# Interface edits in a minibinder against a TIGR04076 family protein

Target, a TIGR04076 family protein: MVNIIQLRRIEVGAPYKVKITVVKKTFHSDLVEQYSDCAENWRETSTGNNPNCCHAFDIGHEFISDGTHMPENFPDAPWVDIQKYVFILGRGGNMLGTKEGTFVTNCTDGFRPVTYKLERIEN

Starting minibinder, 86 residues: GPSLEELLVKLVDVYLEVFPNVDPNDKPIFEAVGLYQYGDDEERAERYYEAFIEAIEAKEENGEISEEVAEELIELAEQIFEIITS

Computed backbone of the complex, before any changes:
Amino acid sequence: MVNIIQLRRIEVGAPYKVKITVVKKTFHSDLVEQYSDCAENWRETSTGNNPNCCHAFDIGHEFISDGTHMPENFPDAPWVDIQKYVFILGRGGNMLGTKEGTFVTNCTDGFRPVTYKLERIEN
Amino acid sequence: GPSLEELLVKLVDVYLEVFPNVDPNDKPIFEAVGLYQYGDDEERAERYYEAFIEAIEAKEENGEISEEVAEELIELAEQIFEIITS
């Protein structure tokens, strides 16, 4: 077979942008009380004043990825958690069990997870 | 030679031609993206590379993909791993 790389042009930029929306913020008070080192600090979000924390953004806040890269101002820690889904959506893939071009996922903060909706949008 | 990003894009595009609806629990595609995401950690990159190869070989053995597609995916993963570990 002829080398498929030689027959197909590689498109580096993603065909689609991906919108990331904060849709839910959760605080697991039972887990914080049982397992955290200081429940008061977790409730006060004092450990979440880091601008790279998922809790820095309100429900409804939107970010736009070019389909490949982290959006400006998006926090680094939750990017690690969701980047793989953004990449798949941006390349035109879908996720089984969700509506076409959509996915719902969350950051890995066990006490205070933030839920994101990911939506493929037109360039 | 092609960049790391170019190789990953190609690998994902080949995969999506066969599996356009991705199971979020299906390891092979997320292992390939993990190679990209963790490229400066050689130990982690090696684990993802080996897991991806094993998963693709299993899909070929089970008839889910052709030998041709499996060879292309494996070749792309080898090139990505080579860049990461060079």

The site combined the target's N-terminal segment (R8, I10, V12), a helix bearing K84, Y85, F87, I88 and R91, and the following loop (G93 to L96). The starting binder met it with helix 1, helix 2 and the loop connecting them. All structures and binding effects described here came from computation rather than measurement. Each design was made from, and compared with, the best one so far, called the working design.

## Helix 1 and the target's arginines

E17→D shortened a helix 1 side chain that formed a salt bridge with target R8. The edit was predicted to be harmless, but brought no gain and was not kept. D17 had no stable target contact and the pose shifted, suggesting that this salt bridge was dispensable.

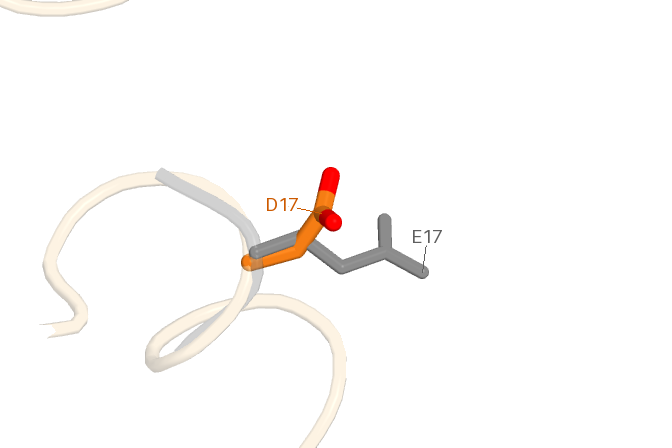
E17→D with the old binder overlaid on the new pose, the old side chain gray and the new orange; target residues, blue in close-ups, are too distant to appear here. Here and below, any dashes link polar atoms that lie close in one sampled model; some don't hold up in repeat predictions, and the text doesn't count them.

In K10→G + L16→N, the original K10 only grazed target R8, while L16 rested against target R91 and G93. The design underperformed in silico. N16 kept the G93 contact and hydrogen-bonded to the backbone of target I88, but among other rearrangements, binder P20 lost its backbone bond to target N94. Reduced nonpolar packing or a helix loosened by glycine could have been responsible.

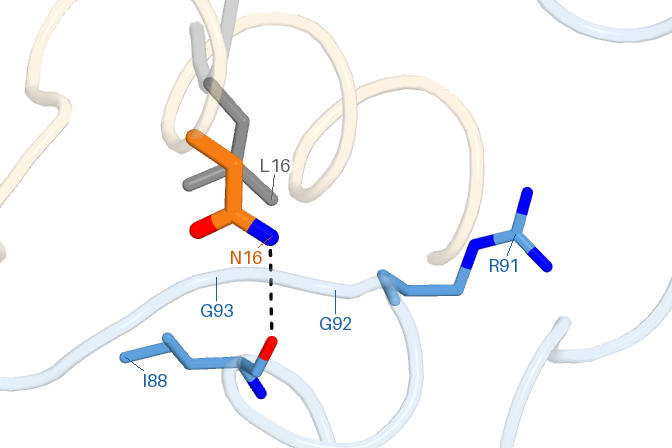
L16→N beside target I88, R91, G92 and G93.

D13→N + E72→K neutralized the binder's salt-bridge partner for target R91 and reversed a helix 4 charge that had no persistent target contact. The pair was predicted to be very harmful, and the binder could not be placed reliably. Loss of the charge pairing with R91 was the likelier cause, although neither edit was tested alone.

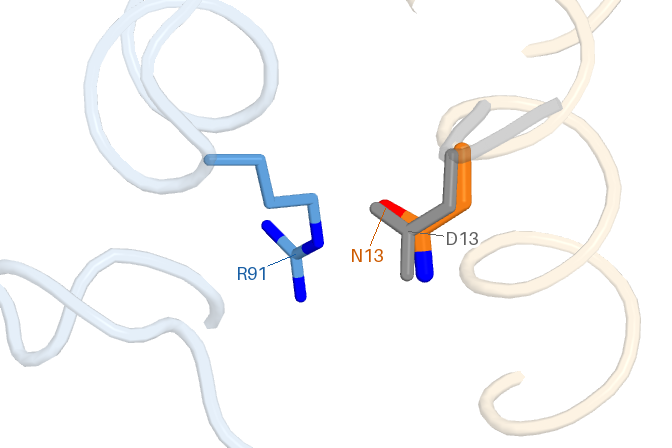
D13→N with target R91.

## The connecting loop and its flanks

E17→S + P20→V + P24→I + A58→G altered the partner of target R8, a proline backbone-bonded to target N94, a proline lying against target F103, and a helix 3 residue without lasting target contact. The design was predicted to bind worse. V20 preserved the backbone bond, but S17 lost the salt bridge and I24 only brushed target Y85, M95 and F103. Removing both prolines may have left the loop too flexible.

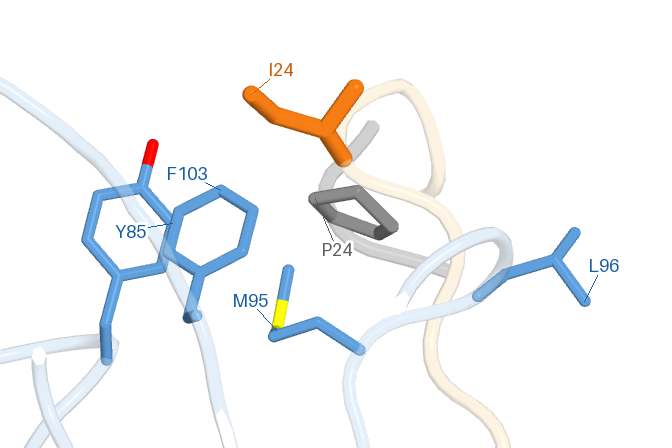
P24→I near target Y85, M95, L96 and F103.

N21→L replaced a loop residue in marginal contact with target N94 and L96. By the score, the result was about level with the working design, which was retained. Leucine did pack against both residues, so closer contact here apparently added little.

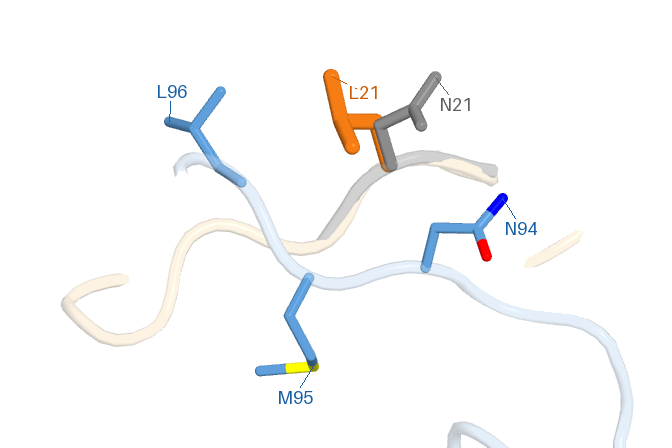
N21→L alongside target N94, M95 and L96.

P20→G + I29→L changed the proline bonded to target N94 and a helix 2 residue touching target I88. Together they were predicted to destabilize the complex severely, and no dependable pose emerged. Glycine may have loosened the loop, or leucine may have fitted I88 poorly.

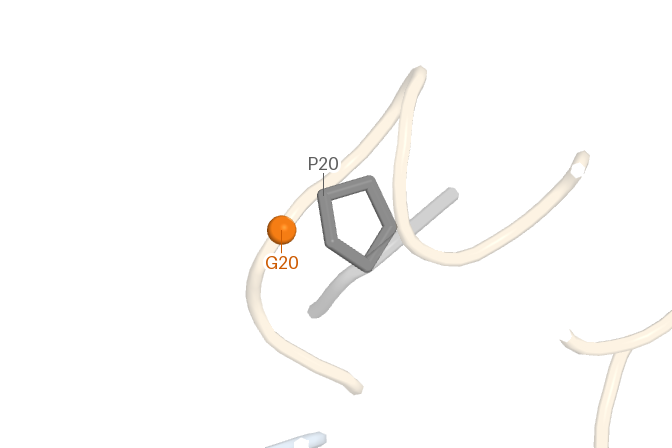
P20→G, with no target residue near enough to be drawn.

P24→V was a lone edit of the proline against target F103. It proved inferior by the score. Valine still reached F103, and binder V22 gained contact with target M95, but the pose moved. As with the earlier isoleucine, a branched side chain probably could not reproduce proline's shape and backbone restraint.

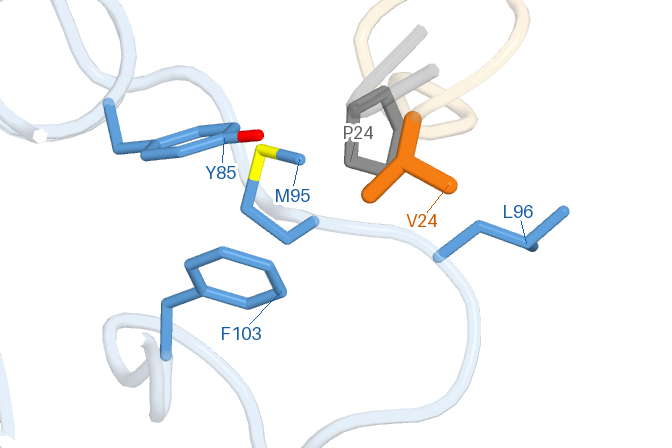
P24→V among target Y85, M95, L96 and F103.

E6→H + V9→H + V22→L + F30→W spanned the interface. Binder E6 had touched target I10 and V12, V9 target V12 and R91, and F30 target K84 and Y85. Binder V22 had packed against target I88 while its backbone bonded to N94 and L96. The design underperformed by a wide margin in silico and yielded no trustworthy pose. Several enlarged side chains may have crowded the interface.

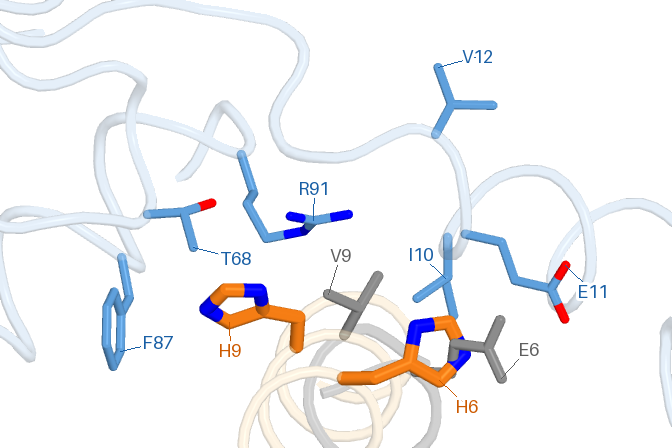
V9→H + E6→H with target I10, E11, V12, T68, F87 and R91.

E6→S + N21→S trimmed one residue lying on target I10 and V12 and another skimming target N94 and L96. Worse binding was predicted. S21 remained marginal, whereas S6 lost its contacts and binder E5 left target V12. Reduced packing at the start of helix 1 was a plausible cause.

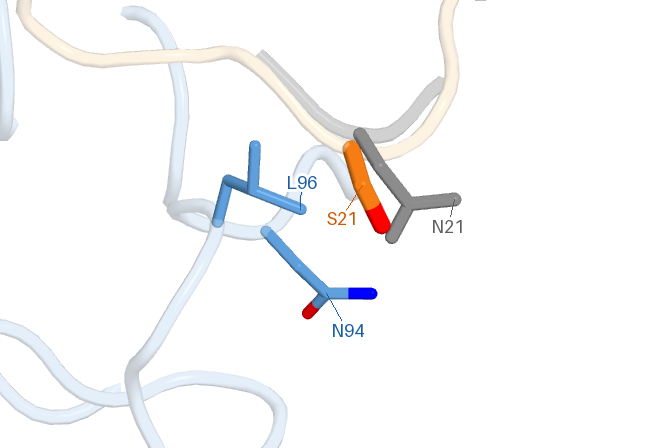
N21→S next to target N94 and L96.

V9→F + E17→D + N21→S + V22→A changed the helix 1 residues contacting target V12, R91 and R8, and the loop residues facing target I88, N94 and L96. The combination was far inferior by the score, with no reliable placement. Alanine may have left a gap against I88, though the grouped edits prevented a firm assignment.

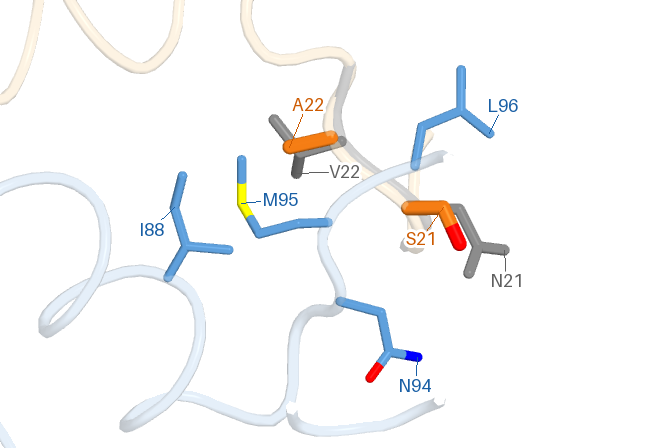
V22→A + N21→S facing target I88, N94, M95 and L96.

In D23→E + E68→S, D23 had lain against target L96, while E68 on helix 4 had no consistent partner. The edits were predicted to be harmful. The pose was uncertain, leaving no contacts to explain the result.

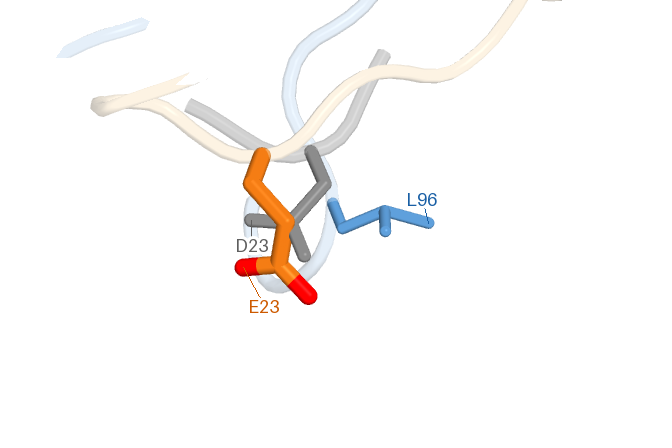
D23→E with target L96.

V22→R put a long, positive side chain where valine had touched target I88, amid the backbone bonds to target N94 and L96. The design was predicted to bind much worse and lacked a credible pose. Arginine was probably too large or too polar for this nonpolar spot.

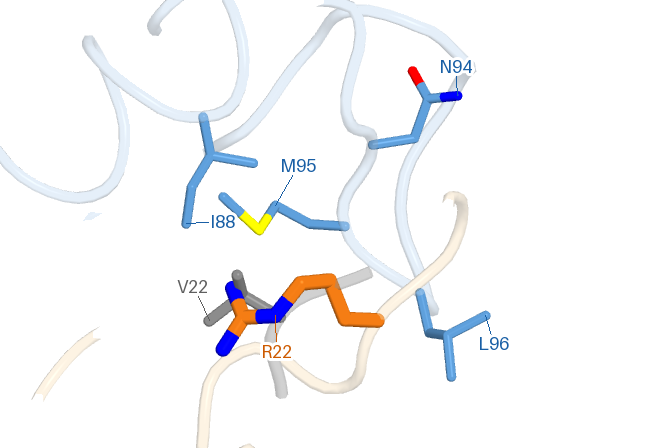
V22→R near target I88, N94, M95 and L96.

V22→E placed a negative charge at the same position against target I88. This was predicted to destabilize the complex greatly, again without a dependable pose. The cost of either charge, with the grouped results for leucine and alanine, suggested a preference for a nonpolar side chain of about valine's size.

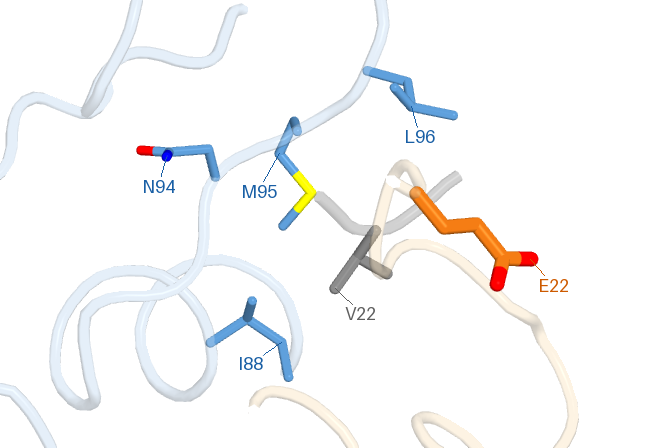
V22→E overlaid on the earlier design's pose, with target I88, N94, M95 and L96.

## Helices 1 and 2 around target F87

L8→A + V9→F shrank a residue lying on target F87 and enlarged its neighbor, which touched target V12 and R91. The pair outperformed the working design in silico and was carried forward. A8 scarcely reached F87, but F9 kept valine's partners and added target P15 and F87. Binder K10, V22 and Y36 also gained packing, while E5 lost its contact with target V12. The ring probably filled space that valine had left open. Its earlier appearance in a poor design may have reflected the accompanying edits or a need for alanine beside it.

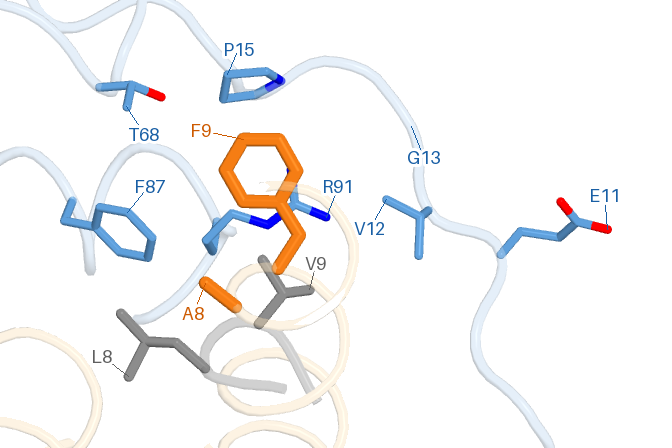
V9→F + L8→A with target E11, V12, G13, P15, T68, F87 and R91.

P28→A replaced a helix 2 proline that had no sustained target contact. The edit was predicted to be helpful and entered the working design. The contacts did not explain this: A28 also lacked a partner, and binder Y36 and E72 lost contact with target T68 and L7, respectively. Alanine may simply have suited the helix better.

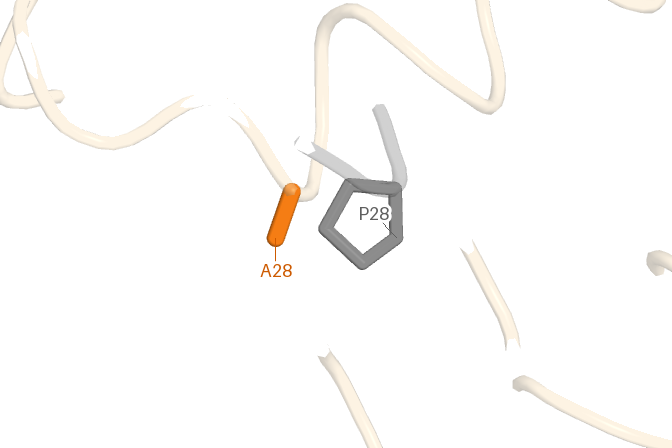
P28→A, with no target residue within drawing distance.

Before P2→E + V12→L + D13→E + F30→L, binder P2 touched target I10, and binder V12 touched target F87 and R91. D13 paired with target R91, and F30 lay on target K84 and Y85. Much worse binding was predicted for the new design. L12 added target I88 and L30 kept its partners, but E2 lost contact and F9 left target P15. E13 exchanged the salt bridge for a backbone hydrogen bond with target R8. Together with the earlier D13→N design, this suggested that both the charge and length of aspartate mattered, although neither design isolated it.

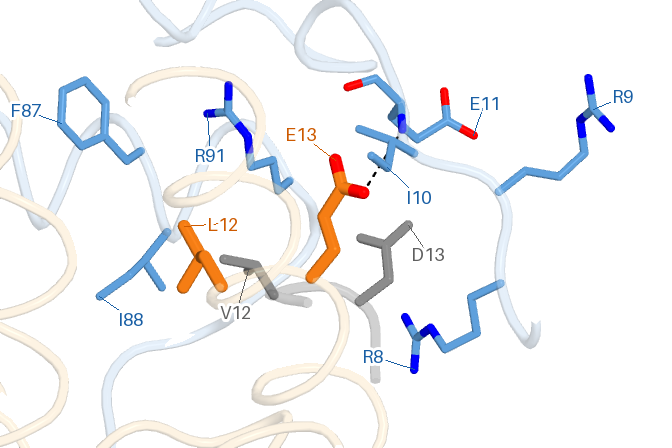
Binder V12→L + D13→E with target R8, R9, I10, E11, F87, I88 and R91.

P2→E + F9→Y + Q37→Y + Q79→E changed the proline on target I10, the ring among target V12, P15, F87 and R91, a glutamine on target Q83, and a helix 4 residue with no regular partner. The result was superior by the score and became the working design. Y9 retained the ring's packing and hydrogen-bonded to target T68. Y37 bonded to the backbone of target T68 and Q83 and packed against both, as well as W79 and F87, while binder Y36 regained T68. Neither new glutamate held a target contact, so the tyrosines, each offering a broad ring and a hydroxyl, were the probable contributors.

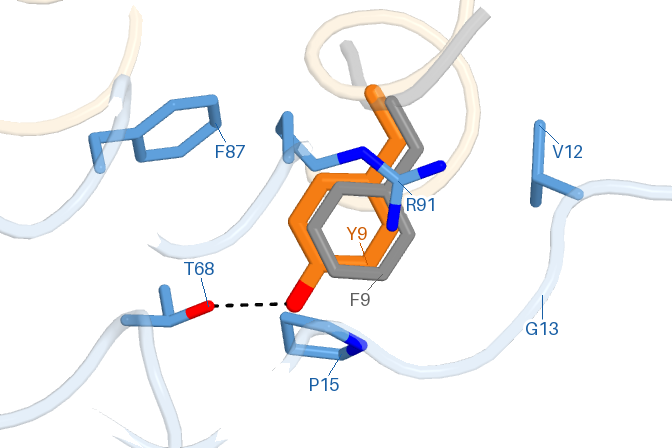
F9→Y among target V12, G13, P15, T68, F87 and R91.

F30→L + Y37→S replaced two helix 2 rings, the first against target K84 and Y85 and the second against target T68, W79, Q83 and F87. The pair was predicted to be highly harmful and was not kept. L30 retained its partners, but S37 held none, and binder Y9, K10 and Y38 lost contacts with target P15, V12 and Q83, respectively. Serine was probably too small to stand in for tyrosine. F30→L may also have contributed, since both designs containing it fared very poorly.

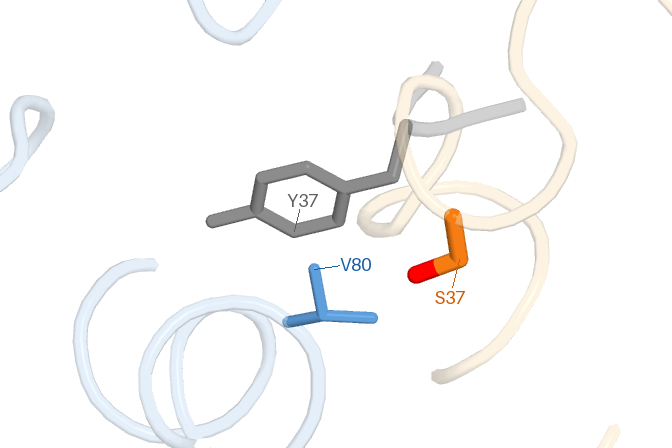
Y37→S near target V80, with the old binder overlaid on the new pose.

## The assembled interface

The best design carried L8→A + V9→Y + P28→A + Q37→Y, together with P2→E + Q79→E, and was predicted to bind far better than the starting design, with a confidently modelled interface.

Final sequence: GESLEELAYKLVDVYLEVFPNVDPNDKAIFEAVGLYYYGDDEERAERYYEAFIEAIEAKEENGEISEEVAEELIELAEEIFEIITS

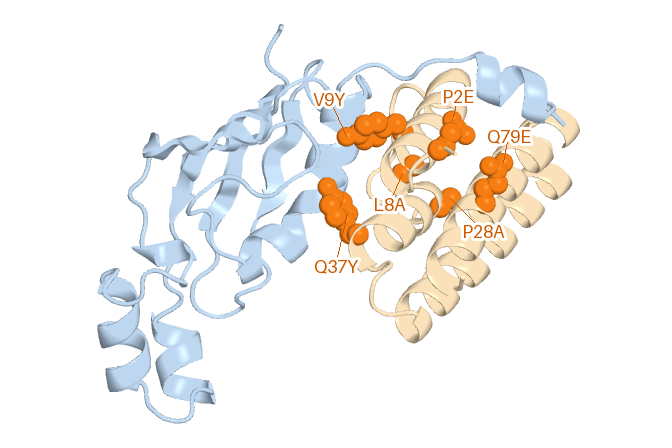
The whole final complex, with the target pale blue, the binder pale orange and side chains that differ from the start as orange spheres.

The predictions favored a binder that surrounded target F87 with aromatic side chains. Tyrosines at binder positions 9 and 37 combined this packing with hydrogen bonds to target T68, in a design with alanine at 8 and 28. Along helix 1, the preferred arrangement paired D13 with target R91, flanked by the binder's nonpolar V12 and L16. On helix 2, I29, F30 and V33 covered the target helix from K84 to I88. The favored loop bonded its backbone to target N94 and L96, with a compact valine at 22 against target I88 and proline at 24 against target F103.

Binder positions 17 and 21 tolerated the single edits tried. The predictions argued most directly against charge at 22 and valine at 24. On the weaker evidence of grouped edits, they also discouraged replacing binder D13 or F30, introducing glycine at 20, and placing small polar residues at 6, 16 or 37.